Researcher: The target is a Tat pathway signal protein from Haloferax: MNRRHFLASTGAIATTAIAGCSALSNFGKKLNVTIINRDQERRFVWLELLRKNADELDEATVFDGEIQIPAASDTEASVVKRDDIAESRPYVVRIDILNVRRRIAPYHFYPDCVGEDGPEERLYIDISTADDGRTHVDFNQNGC

The starting nanobody, numbered sequentially along its chain, is: EVQLVESGGGLVQAGGSLRLSCVASGITFDLDRMAWYRQPPGNERDWVATIPNTRLYYADSVKGRFTVSRDNAKNTLYLQMNSLEPEDTATYYCWDWYEKIWGQGTLVTVSS

Backbone model:
Amino acid sequence: MNRRHFLASTGAIATTAIAGCSALSNFGKKLNVTIINRDQERRFVWLELLRKNADELDEATVFDGEIQIPAASDTEASVVKRDDIAESRPYVVRIDILNVRRRIAPYHFYPDCVGEDGPEERLYIDISTADDGRTHVDFNQNGC
Amino acid sequence: EVQLVESGGGLVQAGGSLRLSCVASGITFDLDRMAWYRQPPGNERDWVATIPNTRLYYADSVKGRFTVSRDNAKNTLYLQMNSLEPEDTATYYCWDWYEKIWGQGTLVTVSS
């Protein structure tokens, strides 16, 4: 089995398709991504955006790539933006962090800023480390 | 079990070239989501280049001088380094994002 195609094609996240509401009319709107690093250590991440209804394994991947996020300062988090990363549609969002062996649960993104007059979607990916040393990733979407 | 072994490092004069190899054992499929990192003496490990599924990315400091390629029949990732500068002196590592493993590294020393 091709491990890389398996990850791209599987909907191995069995709950995603069932819970999804289709946002068919996006009015040409785009998805923007903001990655926030609250740790005073530089982070390297691998980000993927996957569509579920691709006809071929490699076509599920709408975005994949490595992103560097600078260390936070004592007083503020570090922020990296990737605007217009994809069309505003449902995605499975996967992230891996360099040297963090624990797999991070995928996020099921659904556009919730529907309608022509609403803002474009922004997905926030917030990286922090708890007092016990475990790295956490929190996902959030902008308000409409 | 997947293992990564880098080779091809050595001493080279500024302006010279080296080709590094990263052989991945235990993989039977095409190489993807792999990267080169380097660690200069006394410094943190830093990103050099990545092979993603659809395109290649390079750090600004090496664009135009370094090229990543792969030979899936040999399970080998390459880093061609041209126009080497003393600042390129480092131990070079390959990293596999799927397996979350490092190789042991290969030392490159660029003399002036």
């Amino acid at each position: 089995m091709n491990r890389r195609h398996f990850l791209a094609s599987t909907g191995a996240i069995a709950t995603t398709a069932i819970a999804g509401c289709s946002a068919l009319s996006n009015f040409g709107k785009k998805l923007n991504v903001t990655i926030i690093n609250r740790d005073q250590e530089r982070r390297f991440v691998w980000l993927e955006l996957l569509r579920k209804n691709a006809d071929e394994l490699d076509e599920a991947t709408v975005f994949d790539g490595e992103i560097q996020i600078p260390a936070a300062s004592d007083t503020e988090a570090s922020v990296v933006k990737r605007d217009d990363i994809a069309e505003s549609r449902p995605y499975v969002v996967r992230i891996d962090i360099l040297n963090v062996r624990r797999r991070i649960a995928p996020y099921h993104f659904y556009p919730d800023c529907v309608g022509e007059d609403g803002p474009e979607e922004r997905l926030y990916i917030d990286i922090s480390t708890a007092d016990d040393g475990r790295t956490h990733v929190d996902f959030n979407q902008n308000g409409c | 079990e997947v293992q990564l072994v880098e080779s091809g490092g050595g001493l080279v004069q500024a302006g010279g070239s080296l080709r590094l190899s990263c052989v991945a054992s235990g993989i039977t499929f095409d190489l993807d989501r792999m990267a080169w990192y380097r660690q200069p003496p006394g410094n943190e490990r830093d990103w050099v280049a990545t092979i993603p599924n659809t395109r290649l990315y390079y750090a600004d400091s090496v664009k135009g001088r370094f090229t990543v390629s792969r030979d899936n029949a040999k399970n080998t990732l390459y880093l061609q380094m041209n126009s080497l500068e003393p600042e390129d002196t480092a131990t070079y590592y390959c990293w596999d994002w799927y397996e979350k493993i490092w190789g042991q590294g290969t030392l490159v020393t660029v003399s002036s």

Modeller: All structures and binding changes here are computed predictions, not measurements.

Researcher: What does Pro52 to Ile do in the binder's CDR2?

Modeller: Predicted affinity falls sharply. Pro52 rests against target Trp46, whereas the mutant cannot be placed reliably. A branched side chain may fit poorly there.

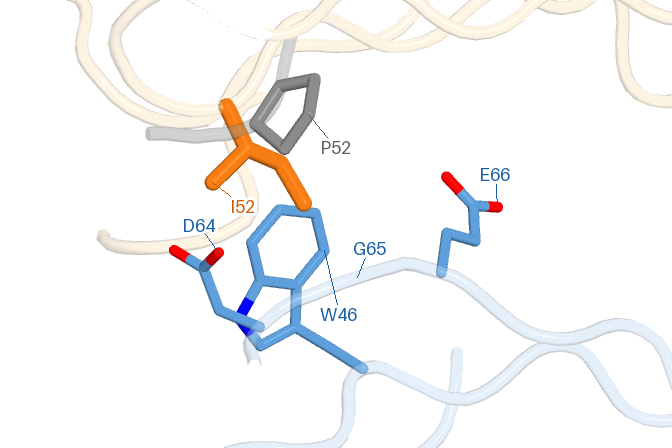
Pro52 to Ile overlaid on the template's pose, with the old side chain gray, the new one orange, and target Trp46, Asp64, Gly65 and Glu66 blue. Only one of the repeated predictions is pictured each time, with dashes for its possible hydrogen bonds; the discussion ignores those that don't recur across predictions.

Researcher: And Pro52 to Thr, with Trp95 to Glu in CDR3?

Modeller: The model finds this mutant far less likely to bind. The original residues lean on target Trp46 and Leu98 respectively, and no convincing complex emerges without them. A charge beside leucine seems unfavorable, but either mutation could be responsible.

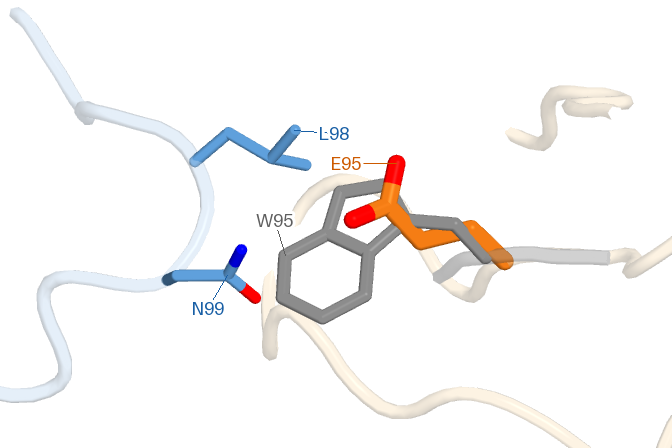
Trp95 to Glu overlaid on the template's pose, near target Leu98 and Asn99.

Researcher: What about Thr50 to His in CDR2, with Asp96 to Gln in CDR3?

Modeller: Predicted affinity falls steeply. Thr50 touches target Trp46 and hydrogen-bonds to target Glu66, while binder Asp96 forms salt bridges with target Arg3 and Arg4. The mutant's placement is uncertain; added bulk, lost charge or both may matter.

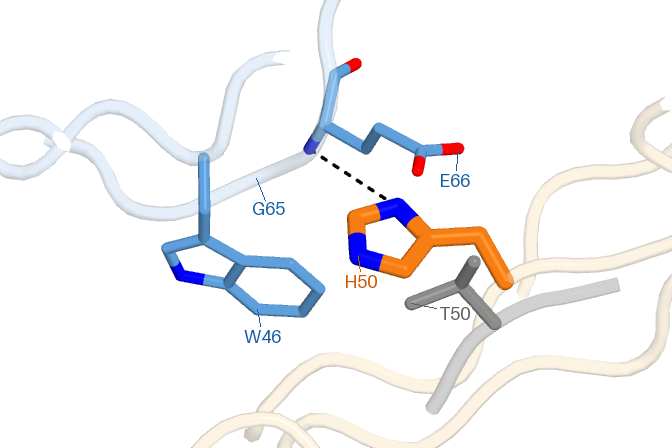
Thr50 to His, with target Trp46, Gly65 and Glu66.

Researcher: How does Ile51 to Phe fare in CDR2?

Modeller: It is less likely to bind, by the model. Neither residue makes steady target contact, so the effect is probably indirect. Binder Tyr98 loses target Arg4, while binder Tyr57 gains target Gly65.

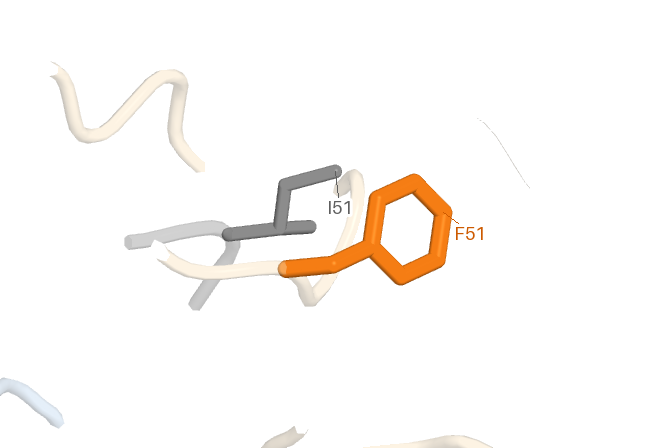
Ile51 to Phe, with no target residue close enough to draw.

Researcher: Suppose Asp32 to Asn in CDR1 accompanies Asp96 to Asn?

Modeller: Predicted affinity falls. Binder Asp32's glancing contact with target Arg4 disappears, as do binder Asp96's salt bridges and binder Trp97's hydrogen bond to target Glu66. Neutral amides may suit the target's arginines less well, though the mutations' effects cannot be separated.

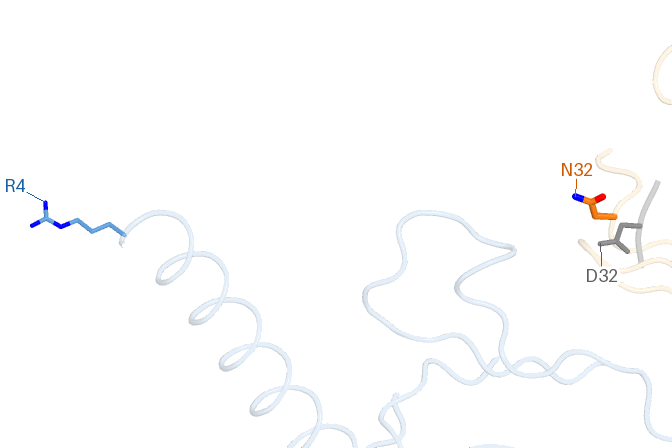
Asp32 to Asn, beside target Arg4.

Researcher: What happens with Trp97 to Phe in CDR3?

Modeller: Binding becomes much less likely in the model. Trp97 nestles among target Val45, Trp46, Glu66, Asp96, Ile97 and Leu98, hydrogen-bonding to that glutamate. The mutant has no dependable pose, plausibly because phenylalanine is smaller and lacks the ring NH.

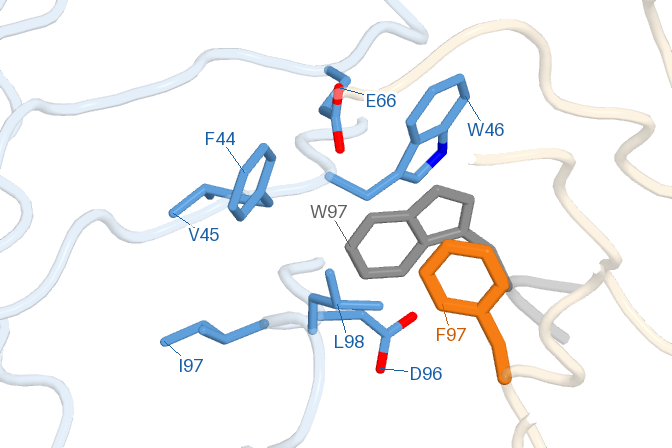
Trp97 to Phe, among target Phe44, Val45, Trp46, Glu66, Asp96, Ile97 and Leu98.

Researcher: And the binder's Asp96 to Gln alone?

Modeller: There is a large fall in predicted affinity. The salt bridges to target Arg3 and Arg4 vanish, and binder Tyr98 also leaves Arg4. Lost charge pairing is a likely cause, though the contacts don't explain why the double asparagine mutant suffers less.

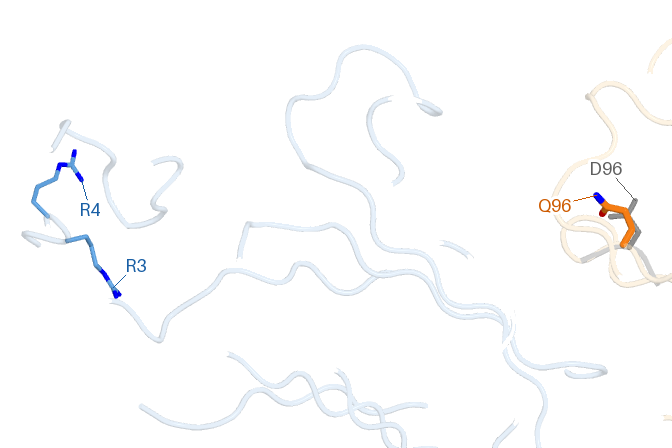
Asp96 to Gln, with target Arg3 and Arg4.

Researcher: What of Phe29 to Glu with Arg33 to Val, both in CDR1?

Modeller: Predicted affinity rises sharply, and this mutant replaces the starting design as the template. Phe29 only grazes target Met1 and Arg3, whereas Glu29 forms a salt bridge with that arginine. Val33 stays against target Trp46 but gives up Arg33's bridges to target Glu48 and Asp96. Meanwhile binder Arg55 pairs with target Asp58 and Asp64, and binder Tyr57 reaches target Trp46. The smaller valine may let CDR2 settle closer, but neither mutation can take sole credit.

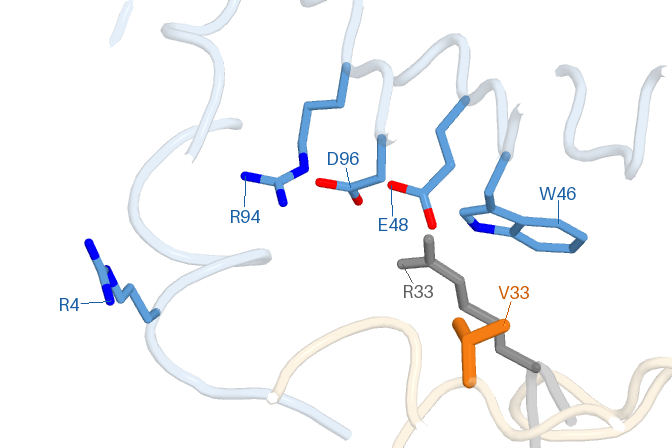
Arg33 to Val, with target Arg4, Trp46, Glu48, Arg94 and Asp96.

Researcher: On that template, what does Pro52 to Gly do?

Modeller: The mutant is more likely to bind, by the model, and becomes the template. Glycine merely brushes target Trp46 and Asp64, and binder Arg55 loses its bridge to target Asp58. However, binder Asn53 gains a hydrogen bond to target Glu48, and framework Tyr37 and Trp47 add contacts with target Glu66. A small, flexible residue probably helps its neighbors fit.

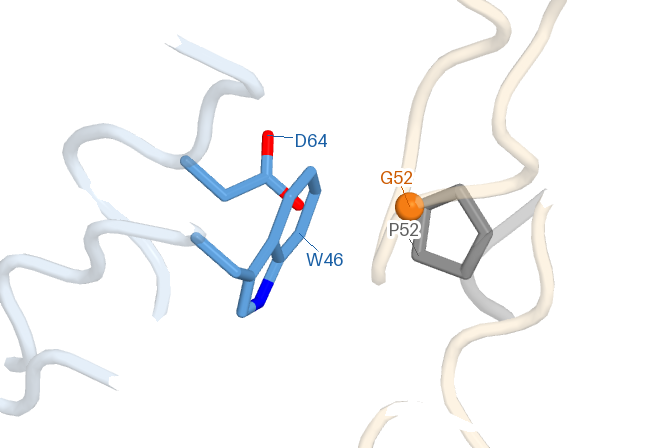
Pro52 to Gly, beside target Trp46 and Asp64.

Researcher: How about Lys100 to Asn with Ile101 to Val in CDR3?

Modeller: Predicted affinity falls a long way. Lys100 forms a salt bridge with target Asp96 and a backbone hydrogen bond with target Arg101, which binder Ile101 only skims. No reliable complex emerges. I suspect the lost charge, though neither mutation appears alone.

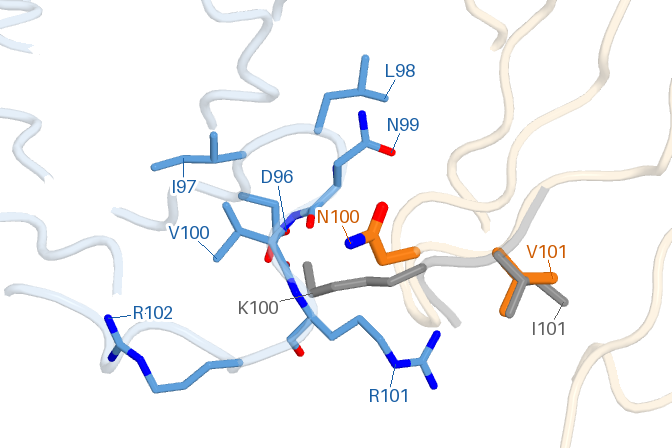
Lys100 to Asn and Ile101 to Val overlaid on the template's pose, near target Asp96 through Arg102.

Researcher: And Glu29 to Gln in CDR1?

Modeller: Predicted affinity is about level, so the template keeps Glu29. In this template the glutamate hydrogen-bonds to target Asn2, and glutamine lies against the same residue. The charge seems dispensable here.

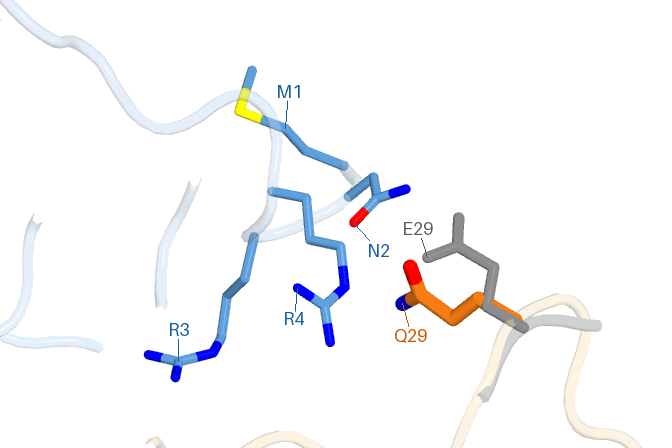
Glu29 to Gln, with target Met1, Asn2, Arg3 and Arg4.

Researcher: What does Thr50 to Ile do in CDR2?

Modeller: It makes binding far less likely, by the model. Isoleucine touches target Trp46 and Glu66 but cannot supply threonine's hydrogen bond to the glutamate. Binder Tyr37 loses that glutamate too, and binder Trp47 leaves target Phe44. The carboxylate apparently needs polar partners.

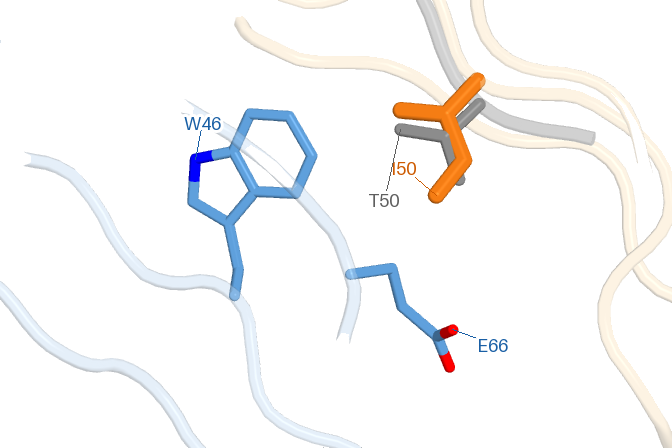
Thr50 to Ile, beside target Trp46 and Glu66.

Researcher: What about Asn53 to Gly in CDR2, with Lys100 to Asp?

Modeller: Predicted affinity falls heavily. Asn53 hydrogen-bonds to target Glu48, Thr61 and Asp64, and the mutant finds no settled pose. Glycine removes that side chain, while Asp100 could repel target Asp96, the lysine's partner. Either might account for it.

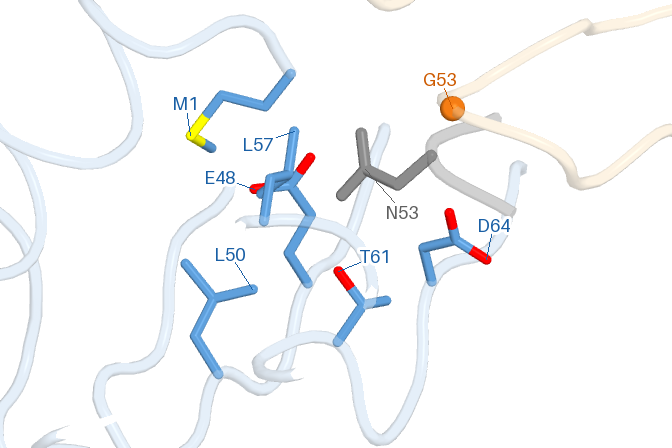
Asn53 to Gly overlaid on the template's pose, near target Glu48, Leu57, Thr61 and Asp64.

Researcher: And Tyr57 to Asn in CDR2?

Modeller: The model rates it about as likely to bind, and the template stays. Tyr57 lies against target Trp46 and hydrogen-bonds to target Asp64; asparagine only brushes that patch. A new backbone hydrogen bond from binder Thr54 to that aspartate may compensate.

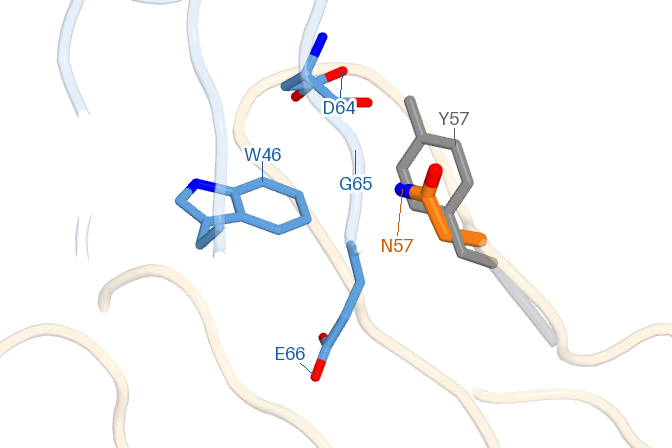
Tyr57 to Asn, with target Trp46, Asp64, Gly65 and Glu66.

Researcher: What if Gly52 to Tyr joins Tyr57 to Asn?

Modeller: Predicted affinity falls drastically, and the mutant cannot be placed with confidence. Since Asn57 alone changes little, the likely cause is Tyr52 crowding target Trp46 and Asp64, which glycine hardly touches.

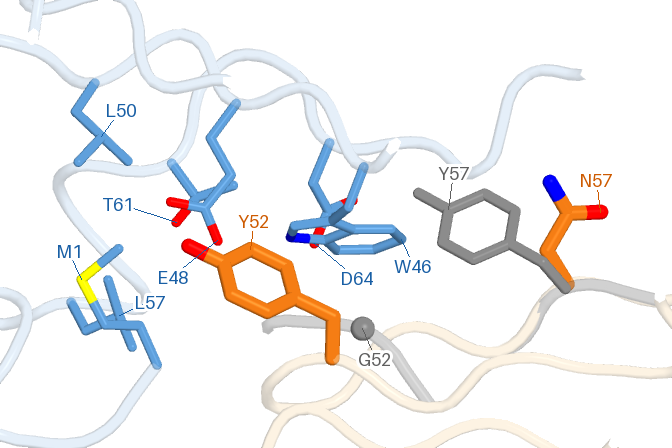
Gly52 to Tyr and Tyr57 to Asn overlaid on the template's pose, near target Trp46, Glu48 and Asp64.

Researcher: How does Thr50 to Ser fare with Gly52 to Arg?

Modeller: By the model, it is much less likely to bind. Both new residues touch target Trp46, but Ser50 drops the hydrogen bond to target Glu66. Arg52 forms a salt bridge with target Glu48, while binder Asn53 loses its bond there and binder Val33 leaves target Trp46. Arginine may displace its neighbors, though serine could also contribute.

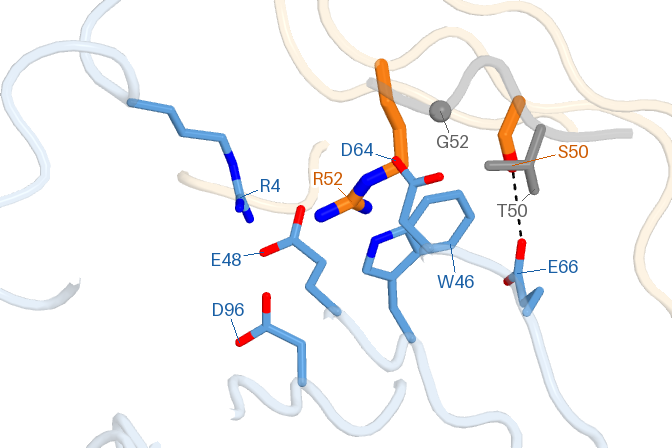
Gly52 to Arg and Thr50 to Ser, near target Trp46, Glu48, Asp64 and Glu66.

Researcher: Which design is best overall?

Modeller: The template carrying Phe29 to Glu, Arg33 to Val and Pro52 to Gly. Its predicted affinity is far above the start's, and its modelled interface is confident. Its sequence is: EVQLVESGGGLVQAGGSLRLSCVASGITEDLDVMAWYRQPPGNERDWVATIGNTRLYYADSVKGRFTVSRDNAKNTLYLQMNSLEPEDTATYYCWDWYEKIWGQGTLVTVSS

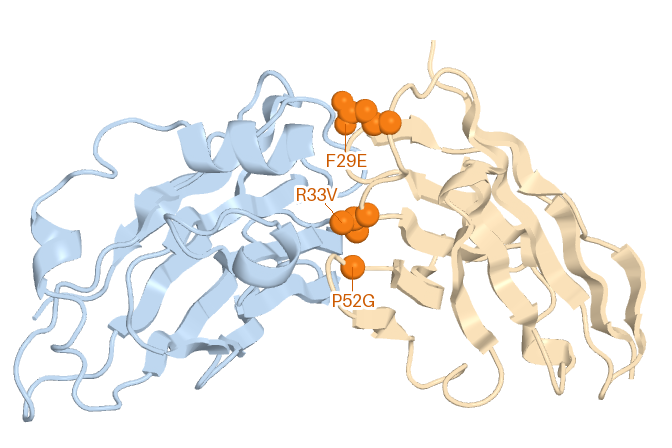
The final complex, with the target pale blue, the binder pale orange and side chains that differ from the start as orange spheres.

Researcher: So what does this target want from a binder?

Modeller: The predictions favor aromatic residues over the target's Phe44, Trp46 and Leu98: binder Trp97 at the center, with Tyr37, Trp47, Trp95 and Trp102 around it. They also favor hydrogen-bond donors around target Glu66, notably binder Thr50. In the best design, binder Val33 and Gly52 keep bulk low beside target Trp46, while Asn53 and Lys100 meet the target's acidic residues, though of these four only Gly52 is judged alone. Binder positions 29 and 57 tolerate Gln and Asn respectively.

The predictions disfavor bulky or branched residues at binder position 52, a hydrophobic replacement for Thr50, phenylalanine at 51 or 97, and neutralizing binder Asp96, at least where it pairs with the target's arginines as in the starting design.